Mutations in an antibody Fv modelled against an actinomycete ABM domain-containing protein

The starting design was an antibody Fv placed against an ABM domain-containing protein from Actinomycetes. Its heavy chain loops lay across a helical surface and the adjoining loop and strands, with the light chain alongside. All structures were computed, and each outcome reflects a prediction rather than a measured affinity.

Target sequence: MAVVRTTRFQVDPEVVDEFLRRRAVMIDTLRQAFPGLVQARLARVDERTWVDTWLWESAEHVQAALGGAATIPAVPAAFELVSDAEAEQAEVVDAR

Starting design: VH: EVQLVQSGPELKKPGASVKVSCKASGYTITDYDMNWVRQAPGQGLEWMGWIKGIFGLPTYADDFKGRFVFSLDTSVSTAYLQISSLKAEDTAVYYCERRSKTSNWGQGTLVTVSS VL: DIQVTQSPSSLSASVGDRVTITCITSTDIGKLLNWYQQKPGKVPKLLISGASSLQPGVPSRFSGSGSGTDFTLTISSLQPEDVATYYCLQTYSRINTFGQGTKVEIK

Predicted structure:
Amino acid sequence: MAVVRTTRFQVDPEVVDEFLRRRAVMIDTLRQAFPGLVQARLARVDERTWVDTWLWESAEHVQAALGGAATIPAVPAAFELVSDAEAEQAEVVDAR
Amino acid sequence: EVQLVQSGPELKKPGASVKVSCKASGYTITDYDMNWVRQAPGQGLEWMGWIKGIFGLPTYADDFKGRFVFSLDTSVSTAYLQISSLKAEDTAVYYCERRSKTSNWGQGTLVTVSS
Amino acid sequence: DIQVTQSPSSLSASVGDRVTITCITSTDIGKLLNWYQQKPGKVPKLLISGASSLQPGVPSRFSGSGSGTDFTLTISSLQPEDVATYYCLQTYSRINTFGQGTKVEIK
Repeated sequence: MAVVRTTRFQVDPEVVDEFLRRRAVMIDTLRQAFPGLVQARLARVDERTWVDTWLWESAEHVQAALGGAATIPAVPAAFELVSDAEAEQAEVVDAR
Repeated sequence: EVQLVQSGPELKKPGASVKVSCKASGYTITDYDMNWVRQAPGQGLEWMGWIKGIFGLPTYADDFKGRFVFSLDTSVSTAYLQISSLKAEDTAVYYCERRSKTSNWGQGTLVTVSS
Repeated sequence: DIQVTQSPSSLSASVGDRVTITCITSTDIGKLLNWYQQKPGKVPKLLISGASSLQPGVPSRFSGSGSGTDFTLTISSLQPEDVATYYCLQTYSRINTFGQGTKVEIK
């Protein structure tokens, strides 16, 4: 079953451009290292608050990435600029 | 219901190490960040840093860079604080706290360092 | 790092008195300040988030106000169960900072 992982977090407005650059590198590197990431969509709620929605092919793909992604330098680099993260995961039951 | 249950009190000598555990239940530990807070006897609250639930990525306040190490073991839903080369001034209660819309605190772990 | 100066460090007041506690930050933090209560022998408890938003179950005699650098926690009518130490916390920076605490006692 495909799953959506949604993370709400804060980024200091002064470092947004750098965060976006680091996020792009992280996603590119994650896709090379871990199968199953279908889409990553970042949305802005306000000056500091963001919602990042990642569509995965399965919960097993998420688990594999959670278990191994921290060893990829681009991952810690992107998350260094993120604070107060809250995440949830949901099963996809309909998509059009 | 969210619960954070910490390991019991520790009595240590200067130069030793200690590892405090904070076992989480009622939520998925990778979904939230975990804060660590210190309170020396008779003193105020001191924010030590946090560890991101995703990938176990720590951030430390300046006074806690070096001898203090945050980690996660997601297989047992547990956060850890390790303090190496213990000093008398490390004597304190150490709290874990899940920061979210609602704040959830562990019961605290007293670490006593004395000769 | 953002410095937070909390005052007073302690106070004694009578039941029914209005109590005011202030926190001043070294830089503008918008409204990103929380207030915590720690009763004697207990773990800290979040009272107010975002400078002014009361947590569920917190009595309405507690209120928070301020933005920028100056913040106030007010207890409109002090009750015996409000004996505690109160702390503010700035959450604007990735490196958070507690105020020094204000010990509130009944005289």

Residues are numbered sequentially along each chain, and antibody residues are marked heavy or light. Heavy CDR-H1 met target Arg5 and the stretch from Asp84 to Ala87, while CDR-H2 covered a hydrophobic patch around target Leu66 and Phe79. The light chain reached target Arg48 and Glu80. Each design was made from, and compared with, the best so far, termed the template.

The first design combined heavy Asp31 to Asn with light Thr91 to Arg, and its predicted binding was stronger than that of the starting design. Heavy Asn31 replaced a salt bridge to target Arg5 with a hydrogen bond, kept the backbone pairing with target Ala87 and added another bond to that backbone. Light Thr91 had only grazed the target, whereas the longer, positive arginine formed a salt bridge with target Asp84. Either change could explain the gain, and both entered the template.

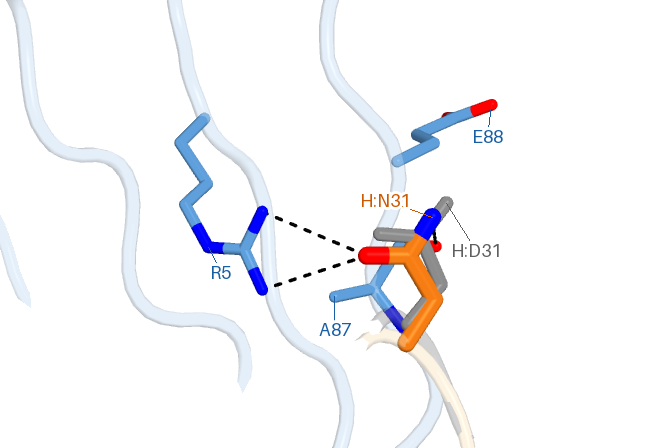
Heavy Asp31 to Asn beside target Arg5, Ala87 and Glu88, with the old side chain gray, the new one orange and target residues blue. In every panel, a dashed line is a polar contact in that particular model; the text goes by what most predictions agree on, which may be fewer bonds.

The predicted affinity conferred by heavy Lys52 to Met, Ile54 to Ser and Arg99 to Met far exceeded that of the template. Heavy Met52 still packed against target Phe79 but lacked the lysine's hydrogen bond to the target Val82 backbone. Heavy Ser54 exchanged packing on target Leu66 and Phe79 for a hydrogen bond to Arg5. Heavy Met99 gave up a salt bridge to target Asp84, while neighbouring heavy Ser100 gained a hydrogen bond to target Glu86. Removing a charge from beside the hydrophobic patch may have helped, although the effects were not separated. All three mutations were carried forward.

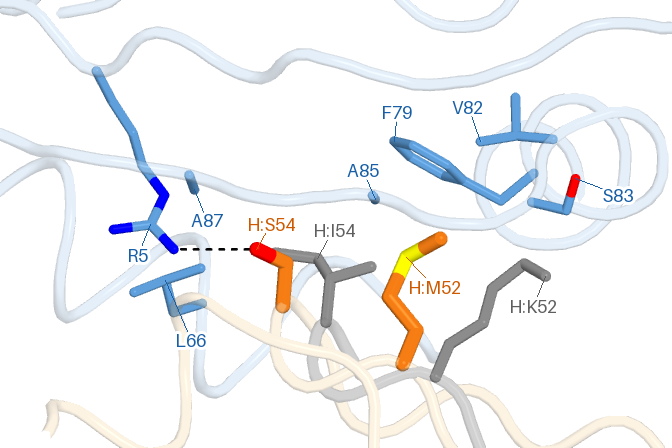
Heavy Lys52 to Met and Ile54 to Ser, with target Arg5, Leu66, Phe79 and Val82.

For heavy Asn31 to Ala with light Arg94 to Tyr, the prediction was greatly reduced binding. Heavy Asn31 had bonded to target Arg5 and Ala87, and light Arg94 to the backbone of target Phe79, Glu80 and Val82. Alanine has no polar side chain, and tyrosine cannot reproduce arginine's several hydrogen bond donors. The variant could not be placed reliably on the target, and the template was retained.

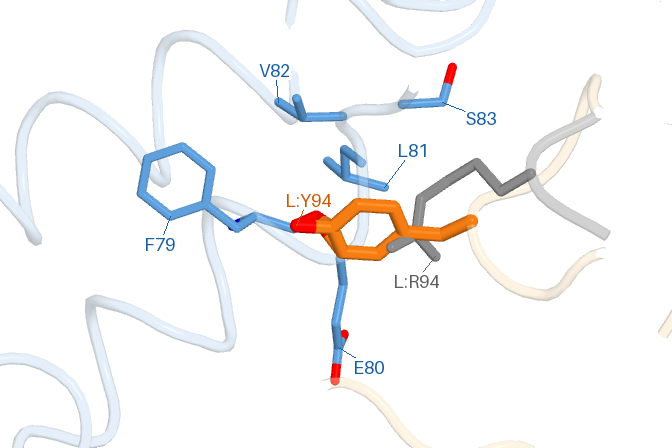
Light Arg94 to Tyr beside target Phe79 to Ser83.

Introduced into the template, heavy Phe55 to Thr and Leu57 to Thr produced a large loss in predicted binding. Heavy Phe55 had rested on target Leu66, Ala69 and Phe79, and heavy Leu57 on target Ala70, Pro76 and Phe79. Two short, partly polar side chains probably covered this nonpolar surface poorly. No dependable binding mode emerged, and neither was kept.

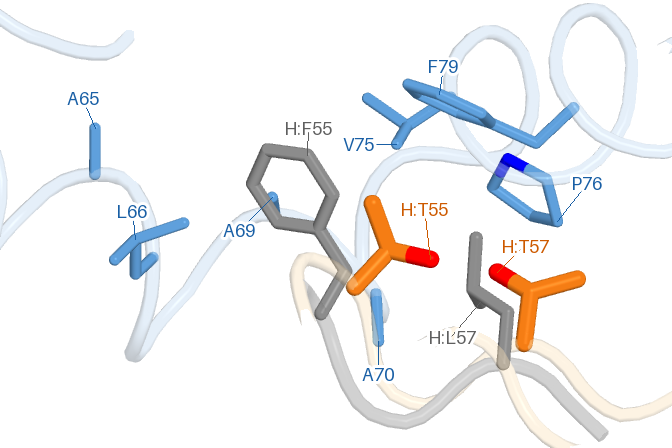
Heavy Phe55 to Thr and Leu57 to Thr, with target Leu66, Ala69, Ala70, Pro76 and Phe79.

The next design paired heavy Thr28 to Lys with heavy Asp33 to Asn, which badly hurt predicted binding. Heavy Thr28 had made no consistent contact, whereas heavy Asp33 had hydrogen bonded to the backbone of target Asp84 and Ala85, despite lying near the like charge of Asp84. Its carboxylate may accept backbone hydrogen bonds better than an amide does, but the lysine could also have been responsible. The variant's position was uncertain, and it was set aside.

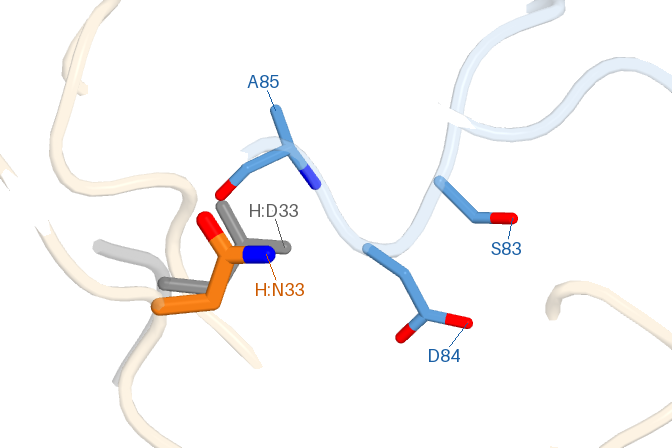
Heavy Asp33 to Asn, laid onto the template's pose beside target Ser83, Asp84 and Ala85.

The heavy Trp50 to Phe variant showed improved predicted binding. The tryptophan had packed against target Ser83, whereas the smaller ring only brushed Val82, and heavy Asp33 lost its bond to target Ala85. These losses did not explain the improvement, though reduced crowding is one possibility. This design became the template.

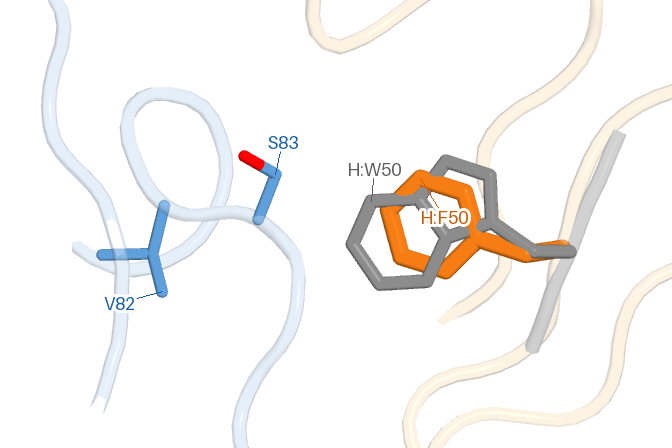
Heavy Trp50 to Phe beside target Val82 and Ser83.

With heavy Asp33 to Ser, heavy Ser100 to Leu and light Arg94 to Asn, modelled binding was far weaker than that of the template. The original residues had hydrogen bonded, respectively, to the target Asp84 backbone, to Glu86, and to the backbone of Glu80 and Val82. Leucine has no hydroxyl, and the other replacements are shorter and uncharged, so any of these links might have failed. The complex could not be modelled with confidence, and all three were dropped.

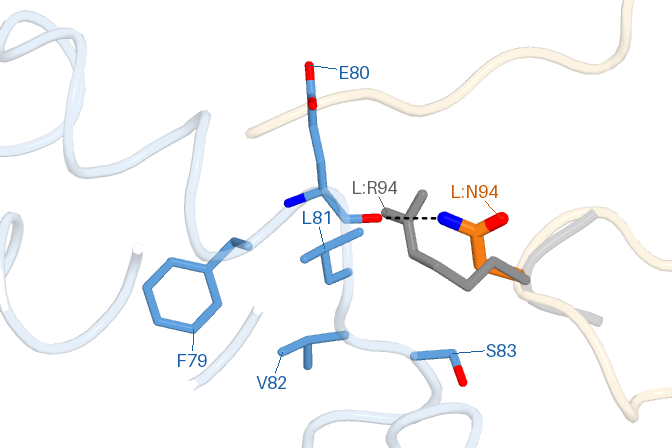
Light Arg94 to Asn beside target Phe79 to Ser83.

The computed affinity conferred by heavy Phe50 to Trp, heavy Leu57 to Ala and light Arg94 to Gly trailed far behind that of the template, which was retained. No reliable placement was found. Heavy Trp50 had been accommodated earlier, so suspicion fell mainly on the truncations. These removed the leucine lying against target Ala70, Pro76 and Phe79 and the arginine running along target Glu80 to Ser83.

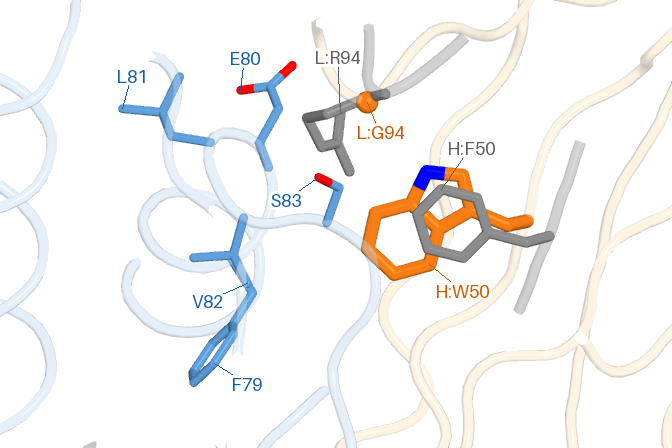
Light Arg94 to Gly and heavy Phe50 to Trp, with target Phe79 to Ser83.

For heavy Ser54 to Ile, the prediction was sharply reduced binding. The restored isoleucine packed against target Phe79 and Ala87 but could not supply the hydrogen bond to Arg5. A small polar residue thus appeared to suit this edge of the patch, suggesting that serine had contributed to the second design's gain. Serine was kept.

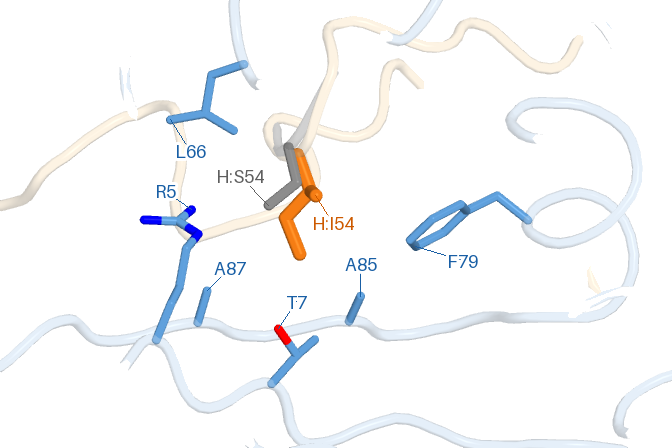
Heavy Ser54 to Ile, with target Arg5, Leu66, Phe79 and Ala87.

Placed in the template, light Tyr92 to Pro produced a loss in predicted binding. The backbone hydrogen bond to target Arg48 survived, but the packing against that residue did not. The aromatic ring presumably offered the arginine a broad face that proline lacks, and tyrosine was retained.

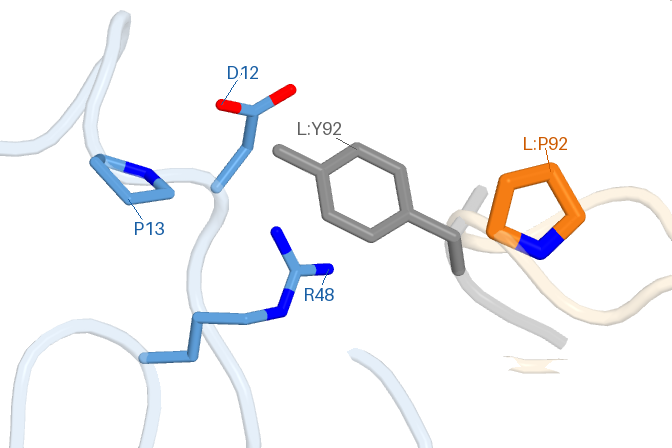
Light Tyr92 to Pro beside target Asp12, Pro13 and Arg48.

Another design joined heavy Asn31 to Asp, Met52 to Tyr and Met99 to Lys, and these greatly impaired predicted binding. Heavy Asp31 regained the salt bridge to target Arg5 but lost the extra bond to Ala87. Heavy Tyr52 added bonds to the backbone of target Phe79 and Val82, and heavy Lys99 formed a salt bridge with target Asp84, while heavy Ser100 lost its bond to target Glu86. The new contacts may not have repaid the cost of burying charge and bulk. None was adopted.

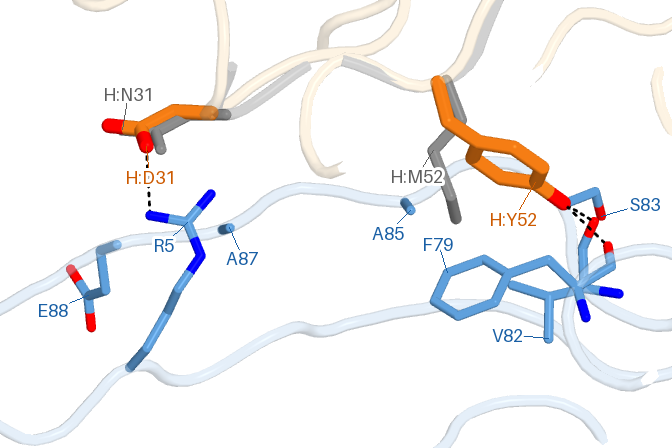
Heavy Asn31 to Asp and Met52 to Tyr, with target Arg5, Phe79, Val82, Ala85 and Ala87.

The heavy Asp33 to Tyr variant showed greatly reduced predicted binding, and its placement was unresolved. A large ring replaced the compact carboxylate that had bonded to the target Asp84 backbone. Together with the asparagine and serine designs, this suggested a need for a short, charged acceptor, although only tyrosine was tested alone. Aspartate remained.

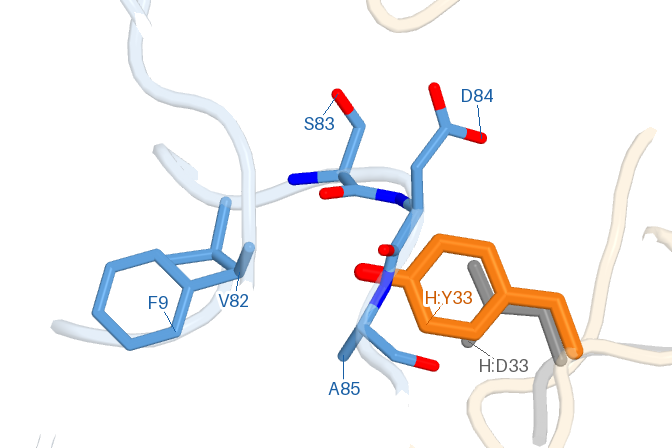
Heavy Asp33 to Tyr, laid onto the template's pose beside target Phe9 and Val82 to Ala85.

With heavy Met52 to Phe, computed binding was weaker than that of the template. The ring kept the packing on target Phe79 and also reached Ala85, but heavy Asp33 lost its bond to target Asp84. Flexible methionine, which was retained, may fill this space with less disturbance to its neighbours.

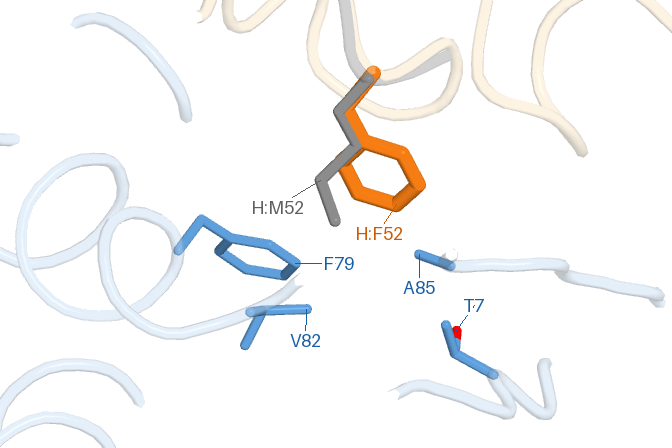
Heavy Met52 to Phe beside target Thr7, Phe79, Val82 and Ala85.

The predicted affinity conferred by heavy Asn31 to Asp with light Arg91 to Ser fell short of the template's. Heavy Asp31 again formed a salt bridge with target Arg5 and gave up a bond to Ala87, while light Ser91 was too short to replace the salt bridge to target Asp84. Heavy Ser100 also lost its bond to target Glu86. The result mirrored the first design without separating the two positions, and the template stood.

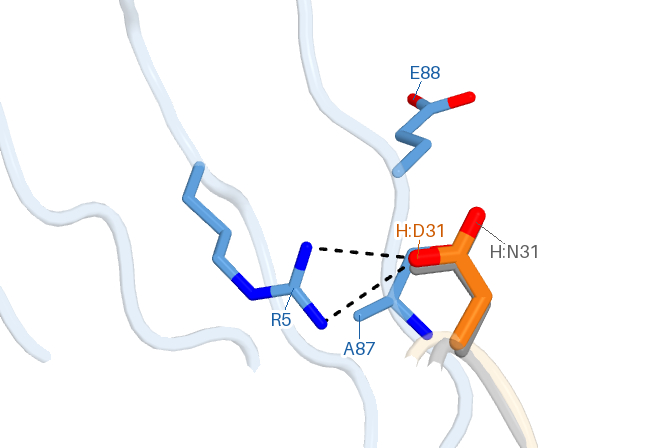
Heavy Asn31 to Asp beside target Arg5, Ala87 and Glu88.

For heavy Asn31 to Asp, heavy Met52 to Asp and light Asn96 to Arg, the prediction was much weaker binding. Heavy Asp31 made the same exchange as before. Light Arg96 formed a salt bridge with target Asp84, where asparagine had made no consistent contact. Heavy Asp52, however, set a charge against nonpolar target Phe79, a plausible though unisolated cost. These mutations were not kept.

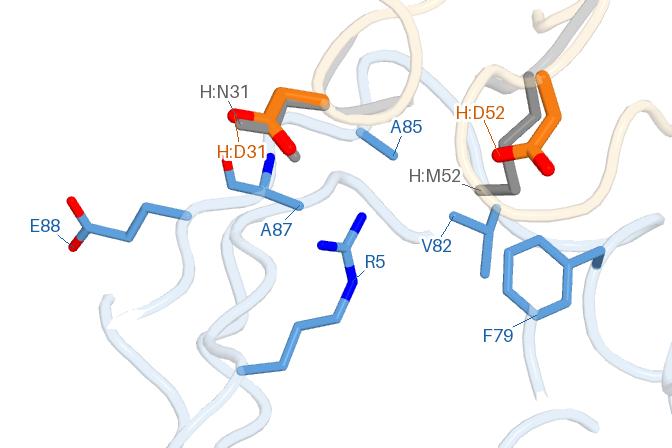
Heavy Asn31 to Asp and Met52 to Asp, with target Arg5, Phe79, Val82 and Ala87.

The best design overall was the sixth, carrying heavy Asn31, Phe50, Met52, Ser54 and Met99 and light Arg91. Its interface was modelled with confidence, and its predicted binding far surpassed that of the starting design.

Final design: VH: EVQLVQSGPELKKPGASVKVSCKASGYTITNYDMNWVRQAPGQGLEWMGFIMGSFGLPTYADDFKGRFVFSLDTSVSTAYLQISSLKAEDTAVYYCERMSKTSNWGQGTLVTVSS VL: DIQVTQSPSSLSASVGDRVTITCITSTDIGKLLNWYQQKPGKVPKLLISGASSLQPGVPSRFSGSGSGTDFTLTISSLQPEDVATYYCLQRYSRINTFGQGTKVEIK

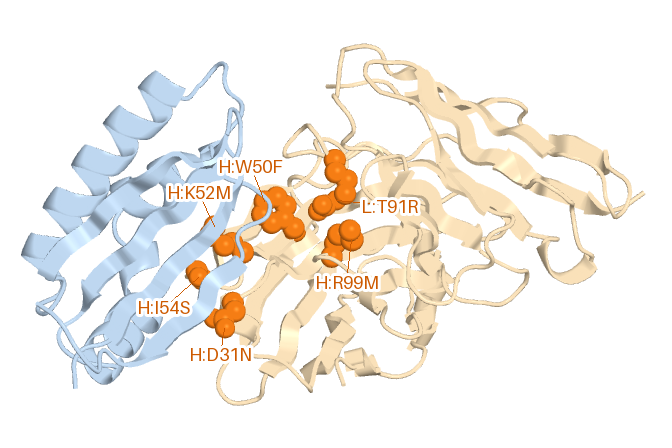
The whole final complex, with the target pale blue, the antibody pale orange and side chains that differ from the start shown as orange spheres.

Overall, the predictions favored hydrophobic cover for the helical patch around target Phe79, from large side chains at heavy 55 and 57 and a flexible methionine at heavy 52. At target Arg5 they favored neutral polar partners, heavy Ser54 and Asn31, the latter also bonding to target Ala87. Along target Glu80 to Glu86 they favored light Arg94 and heavy Asp33 for backbone hydrogen bonds, light Arg91 for a salt bridge to Asp84, and heavy Ser100 for a bond to Glu86. Target Arg48 was better served by an aromatic ring at light 92, and phenylalanine was preferred to tryptophan at heavy 50. The predictions argued against rings or charges at heavy 52, isoleucine at heavy 54, shortening heavy 55 and 57, and replacing heavy Asp33 or light Arg94, though much of this evidence came from combined mutations. Designs that added further positive charges around target Asp84 were not favored, despite their extra salt bridges.